# A helical minibinder against a transcriptional regulatory protein

The site on this transcriptional regulatory protein posed a problem of mixed chemistry. Its mostly helical surface set methionines, aromatic rings and a leucine among acidic and basic side chains, so a binder had to cover nonpolar surface while accommodating the charges nearby. All structures and binding effects described here were computed, and only experiments could confirm them.

Target sequence: MDTSLKPAHIDLPASPRPDQRPDPNHADCRGVASVLSRVGDKWSVFVIMMLGDGPKRFNELKRMINGISQRMLTLTLRGLERDGLVTRTIFPTIPPRVDYELTDLGRGLSRPVEALGKWAMEHLAQIEAARTRFDKRGEN

Starting binder, 68 residues: SMTANERYAFVLFANAMYDLRDIANAGGDEEALEEAKENFEKAMKMLEEEVKDEELKRSLKEFARKAQ

In silico complex, binder last:
Amino acid sequence: MDTSLKPAHIDLPASPRPDQRPDPNHADCRGVASVLSRVGDKWSVFVIMMLGDGPKRFNELKRMINGISQRMLTLTLRGLERDGLVTRTIFPTIPPRVDYELTDLGRGLSRPVEALGKWAMEHLAQIEAARTRFDKRGEN
Amino acid sequence: SMTANERYAFVLFANAMYDLRDIANAGGDEEALEEAKENFEKAMKMLEEEVKDEELKRSLKEFARKAQ
């Protein structure tokens, strides 16, 4: 990766003006639900985790996430960008390079996502044993 | 927090588990199932090697032994 060039800064849209503030209770509930739904989306979680150590290009992410289609990765990145978790940076190289990276908000989310992953790995055998016991009861 | 290699190994493992489950449930494609099993075994070995936490590493080894 060519790190000798500074990225072109791409700003997010300006915050809403104070006289146009949304209903805080309604907006807070919808915003939280939107972010929490990302934890349940396989491709979003994988992208967030792969960006945990720094920016990556589209094709790097596609190679690292086996089985993801170009369309699905595009949609996933677009959704993460819309939610403010990922940002896109265009480097004015020849040819141009586009990197994706976590925002500060995205880095905040990646920590609990990693913790959930570690918890799941730590308890794989216990969870599988419980699933087996349940499935045997259902057969009876 | 996880290292870059641990994150990559985790994603490979999690994705391989999803694939193995989906292909096994669909049934009837022996070649796809065998490839999915190979990918899962490779991903599990990589995750076991990259994990730094010794307690987690022991849990993964135990899981791998029982999965055989």

Each variant was built on and compared with the best design up to that point, called the template.

## Helix 1 across the target's nonpolar surface

R7M replaced an arginine that lay against target M49 and G52 and formed a salt bridge with target E114. The modelled interaction became far weaker. The binder had no reliable placement, possibly because methionine preserved the nonpolar reach of arginine but lacked its charge.

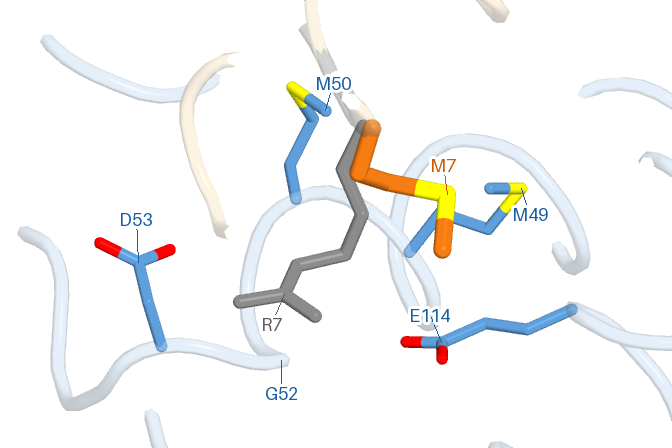
R7M overlaid on the template's pose near target M49, G52, D53 and E114, with the old side chain gray, the new one orange and target residues blue. Here and below, any dashes link polar atoms that lie close in one sampled model; the text counts only contacts that most of the models share.

F10S removed a ring that rested on target M49, G117 and M121. By the model, this variant was much less likely to bind. No clear binding mode emerged, and a small hydroxyl side chain probably left too much of that nonpolar patch uncovered.

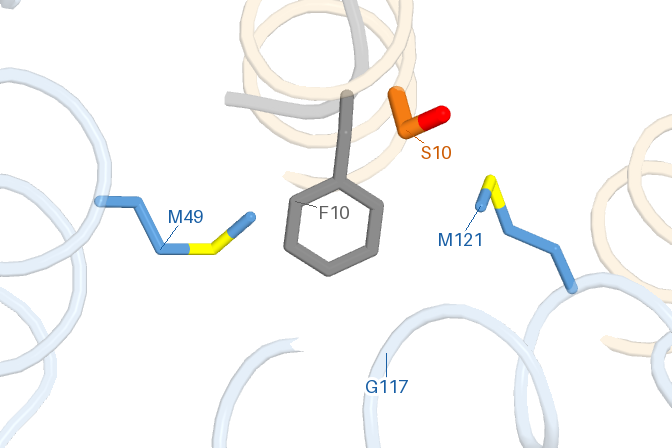
F10S overlaid on the template's pose, with target M49, G117 and M121.

N15M/Y18W altered two neighbours of target F46. Binder N15 also hydrogen-bonded to the backbone of target N66, while binder Y18 touched target K42. The pair was predicted to destabilize the complex severely, and the binder's position became uncertain. Either the lost amide or the bulkier ring could have been responsible.

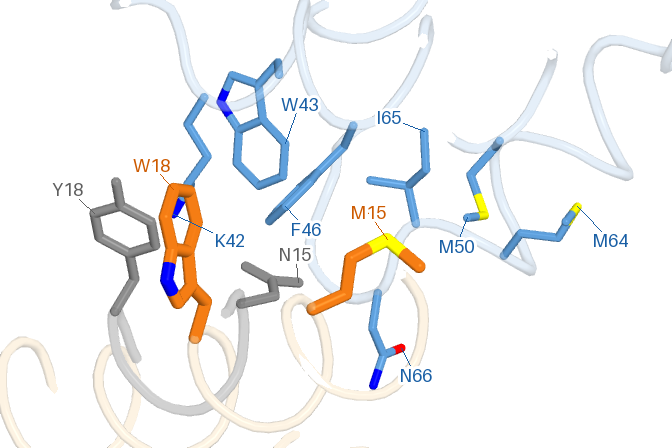
N15M/Y18W beside target K42, W43, F46 and N66.

Y8R/N15Q put a charge in place of the ring covering target M50 and M64, and lengthened the amide that reached target N66. The modelled interaction weakened, so the starting design remained the template. No dependable geometry was found. Arginine may have suited the methionines poorly, or glutamine may have overshot its hydrogen-bond partner.

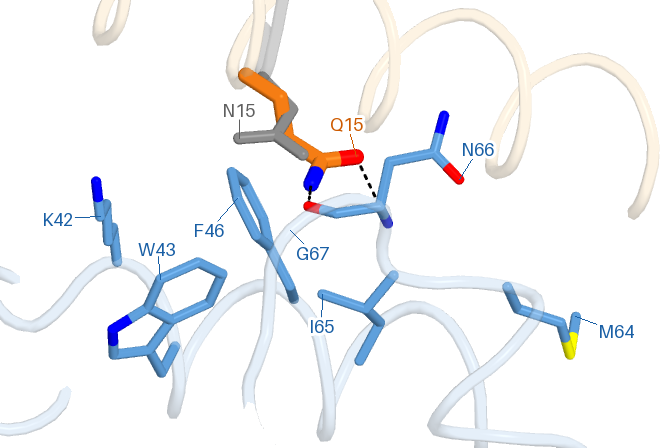
N15Q near target F46, M64 and N66.

## Helices 2 and 3 around target M121

L56S/F63Y changed two residues of helix 3, a leucine against target M121 and E122 and a phenylalanine against target L124. The variant was more likely to bind, by the model, and became the template. Binder S56 kept both neighbours, and Y63 extended from target L124 to A125 and E128. Elsewhere, binder V51 met target M121, and binder S59 gained hydrogen bonds to the target backbone at M121 and L124. A smaller residue at 56 may have let the helix settle closer while tyrosine suited the polar edge of the site, but neither substitution was tested alone.

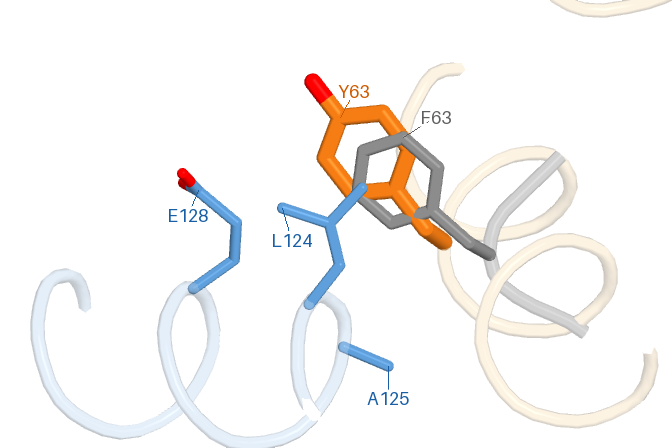
F63Y with target L124, A125 and E128.

L47F/S59D enlarged a helix 2 leucine touching target M121 and replaced the serine that hydrogen-bonded to the target backbone at M121, E122, L124 and A125. A large destabilization was predicted, with no trustworthy arrangement of the two chains. Aspartate could plausibly have been repelled by backbone carbonyls and target E122, and phenylalanine could have crowded target M121.

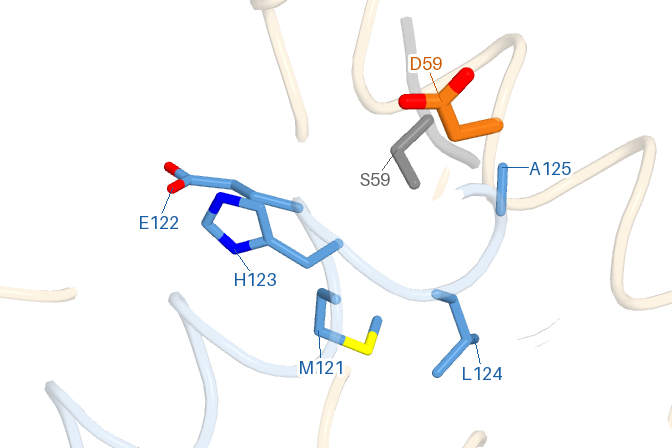
S59D alongside target residues M121 to A125.

## The middle of helix 1 and the binder's loops

V11I added a single carbon to a valine nestled among target F46, M49 and M50. The model rated the variant far less likely to bind and could not place it with confidence. Since both side chains are nonpolar and branched, the result suggested a tight limit on size.

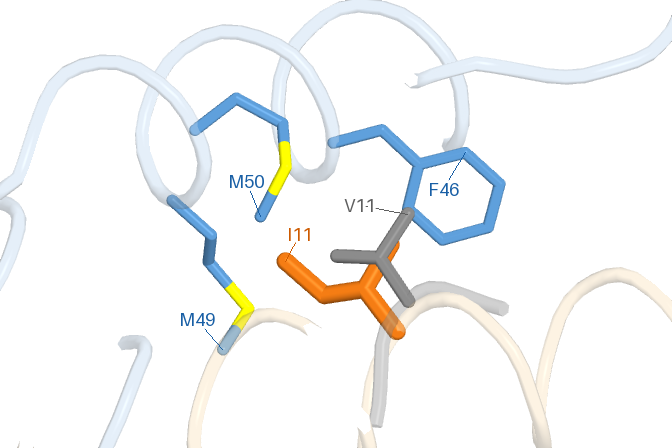
V11I overlaid on the template's pose among target F46, M49 and M50.

V51W/S56D changed a loop valine touching target M121 and the serine against target M121 and E122. The modelled interaction grew much weaker, and the new contacts could not be assigned. An oversized indole and a carboxylate next to target E122 were both plausible causes.

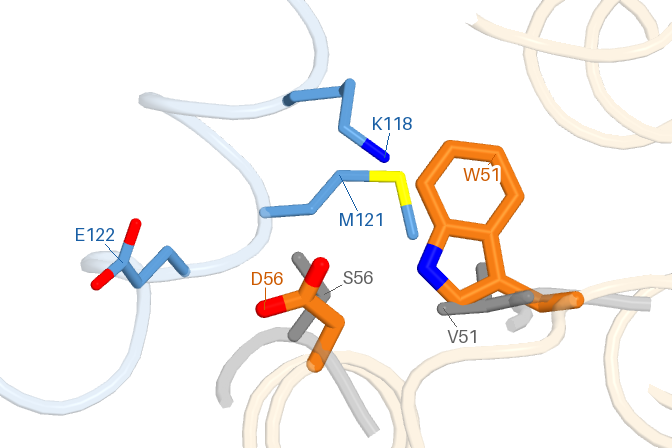
V51W/S56D near target K118, M121 and E122.

M2Q/A14D made two nonpolar residues polar. Binder M2 lay on target M49, E114 and K118, with a hydrogen bond from its backbone to that glutamate, and binder A14 faced target F46. Together the substitutions were predicted to destabilize the complex greatly. No well-defined complex formed, perhaps because burying aspartate against a ring was costly, although the loss of methionine packing could also have mattered.

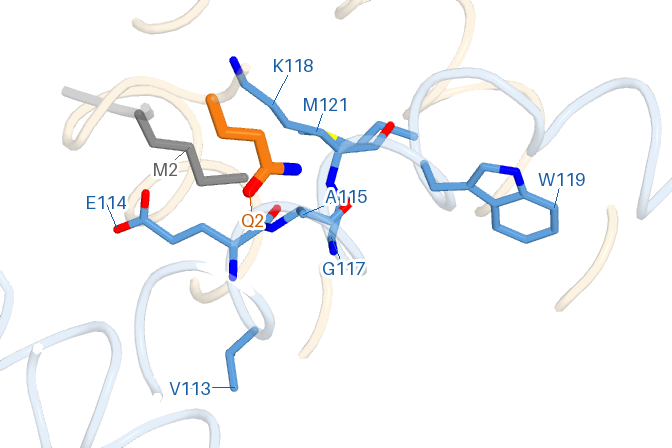
M2Q overlaid on the template's pose near target E114, G117 and K118.

## Helix 3 along the target backbone

S59G removed the side chain that touched target E122 and hydrogen-bonded to the backbone around it. The modelled interaction became stronger, and the substitution was carried forward. G59 only grazed target M121 and E122, but binder S56 gained a hydrogen bond to the backbone of target K118, and binder L60 reached target M121. Binder D53 no longer sat near the like charge of target E122, while binder R7 lost its packing against target E114 but kept the salt bridge. Glycine apparently allowed a fit worth more than the serine's hydrogen bonds.

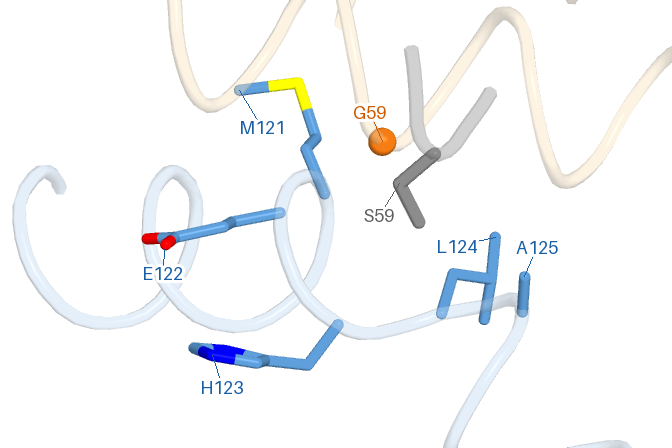
S59G opposite target residues M121 to A125.

Y18F/S56A deleted two hydroxyls, one from the ring against target K42 and F46 and one from the serine that touched target M121 and bonded to the backbone of target K118. By the model, binding was about as likely as before, and the template was kept. Both new residues retained the packing, although the hydrogen bond disappeared. Neither hydroxyl seemed essential, unless opposing effects had cancelled.

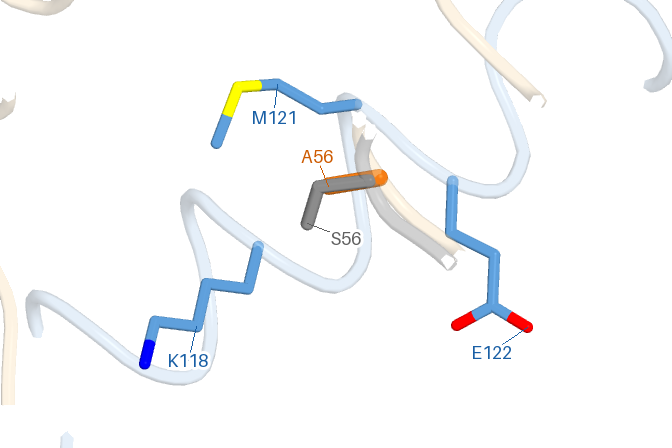
S56A with target K118, M121 and E122.

## Position 7 and the target's acidic residues

R7E/L47M reversed the charge of an arginine that now bridged target D53 and E114 and hydrogen-bonded to the backbone of target M49. It also replaced the leucine on target M121. The variant was far less likely to bind, by the model. The binder adopted a different pose, with E7 against target P92 and M47 lacking a steady partner. Repulsion from the two target carboxylates was a likely contributor.

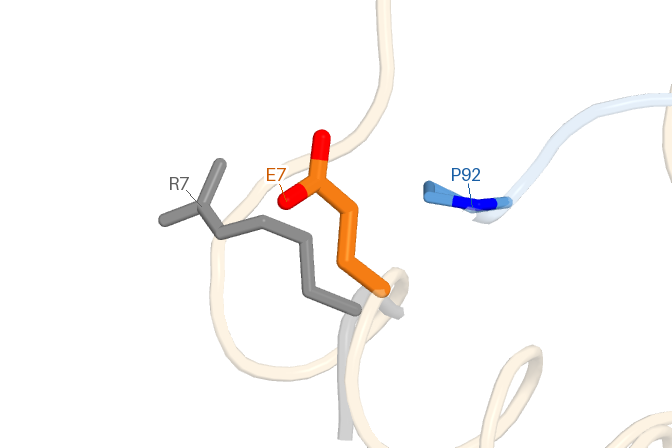
R7E near target P92, with the template overlaid on the new pose.

R7D/E55D placed a shorter acid between target D53 and E114 and trimmed a binder glutamate lying close to target E122. The prediction was a sharply destabilized complex with no settled orientation. Charge repulsion at position 7 again offered an explanation, though the effect of E55D could not be separated.

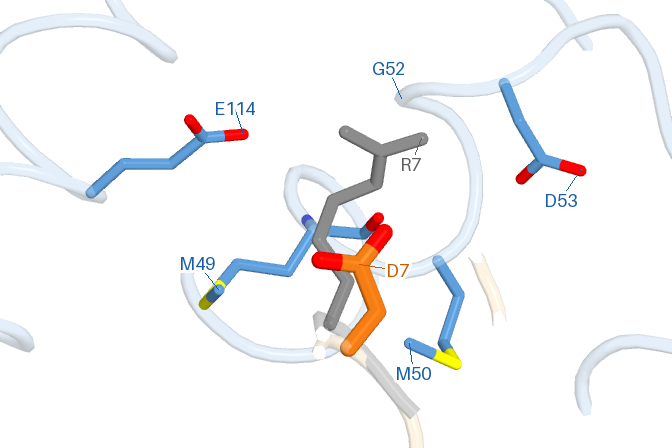
R7D overlaid on the template's pose near target M49, D53 and E114.

R7Q/L60F exchanged the same salt-bridging arginine for a neutral amide and enlarged the leucine touching target M121. The modelled interaction weakened drastically, leaving the geometry unresolved. Phenylalanine may have crowded the interface, but every replacement of R7, including the lone R7M, was consistent with a need for its positive charge.

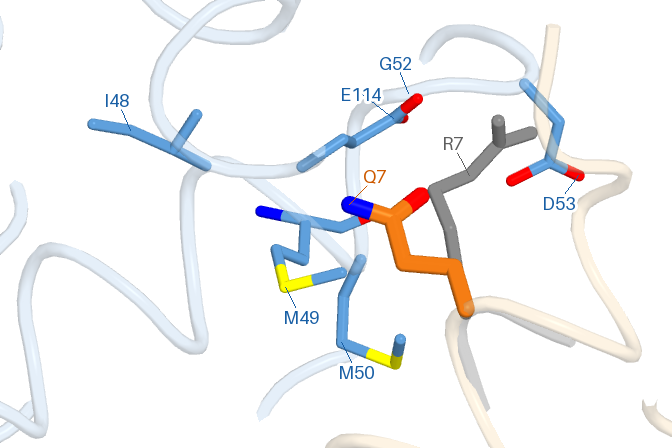
R7Q overlaid on the template's pose beside target M49, G52, D53 and E114.

## Contacts with the target's methionines

Y8H/F10M replaced the tyrosine on target M50 and M64 and the phenylalanine on target M49, G117 and M121. This pair was predicted to destabilize the complex. H8 kept both neighbours and M10 still touched target G117 and M121, but binder M10 and M2 were both out of contact with target M49. Poorer coverage of that methionine probably contributed.

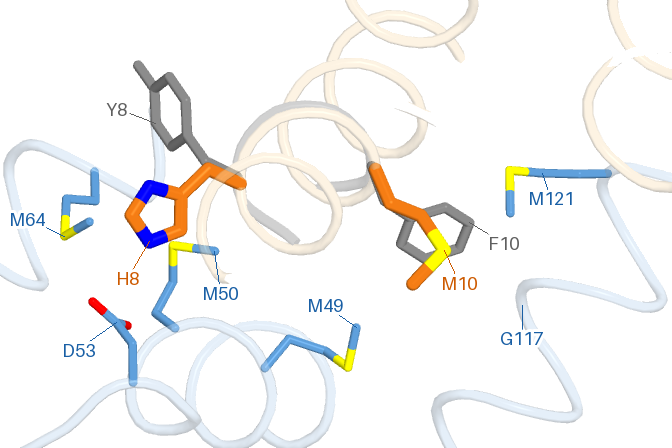
Y8H/F10M with target M49, M50, M64, G117 and M121.

S56Q lengthened the residue that lay on target M121 and hydrogen-bonded to the backbone of target K118. Binding became much less likely in the model, which found no convincing placement. Glutamine was perhaps too long and polar for this closely fitted spot, where leucine had been accommodated in the starting design.

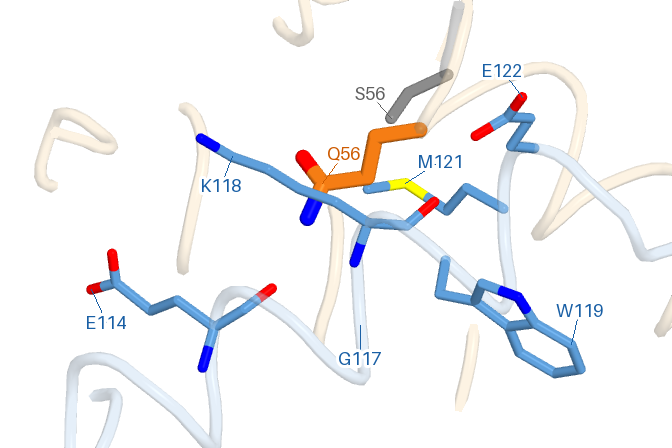
S56Q overlaid on the template's pose near target K118, M121 and E122.

## The flanks of the site

N15E/S56L put an acid in place of the asparagine contacting target F46 and N66, and restored leucine where serine met target K118 and M121. The modelled interaction was essentially unchanged in strength, so the template stayed. The pose was different, however: binder E15 touched target F58 and hydrogen-bonded to target Y100, while binder L56 lay on target P92 and I94. The tie therefore did not show that the original interface tolerated these substitutions.

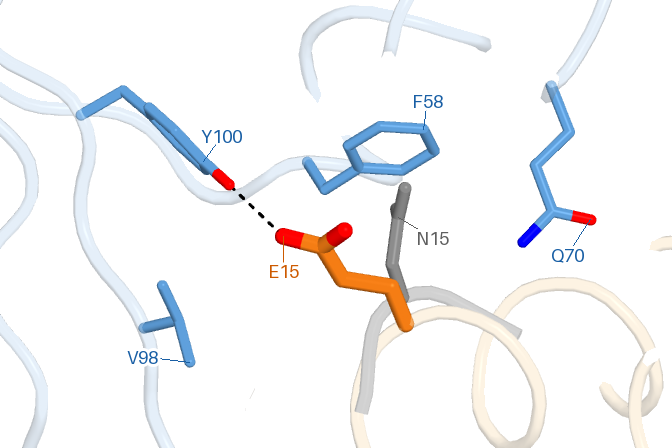
N15E near target F58 and Y100, with the template overlaid on the new pose.

M17Q/E48I replaced a helix 1 methionine touching target L124 and a helix 2 glutamate that had no lasting contact with the target. The pair was predicted to stabilize the complex and was adopted. Neither new side chain touched the target consistently, so the contacts did not explain the gain.

## The interface as a whole

The best design combined M17Q/E48I/L56S/S59G/F63Y. By the model, it was far more likely to bind than the starting design, and its interface was confidently predicted.

Final sequence: SMTANERYAFVLFANAQYDLRDIANAGGDEEALEEAKENFEKAMKMLIEEVKDEESKRGLKEYARKAQ

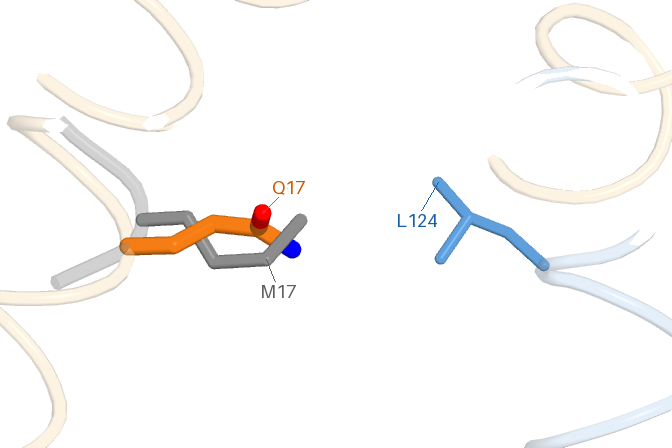
Waiting beside position 17, target L124 is drawn in this close-up of M17Q.



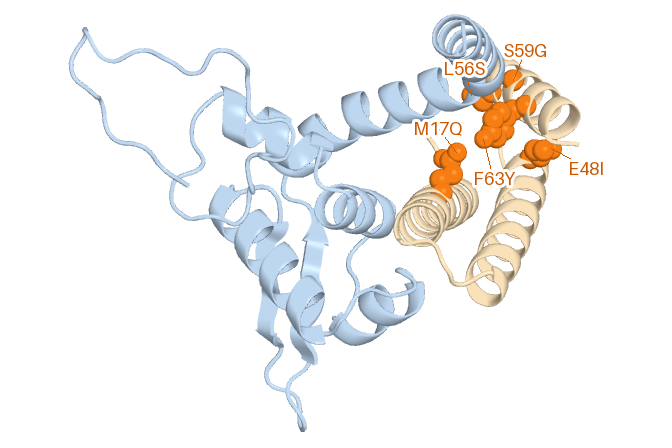
The final complex, with the target pale blue, the binder pale orange and side chains that differ from the start shown as orange spheres.

The predictions favored a nonpolar face on binder helix 1, with aromatic rings at 8 and 10 over the target's methionines, valine rather than isoleucine at 11, and alanine at 14 against target F46. Arginine at 7 complemented the acidic edge at target E114. Tyrosine or phenylalanine served at 18, while binder M2 and N15 were retained but never tested alone. Around target M121 and L124, the favored binder had aliphatic residues at 47, 51 and 60, serine or alanine at 56, glycine at 59 and tyrosine at 63.

The predictions argued against removing the positive charge at 7, losing the ring at 10, enlarging 11 or placing glutamine at 56. Less directly, paired substitutions cautioned against acids at 14, 56 and 59, and against bulky rings at 47, 51 and 60, where the binder met target M121.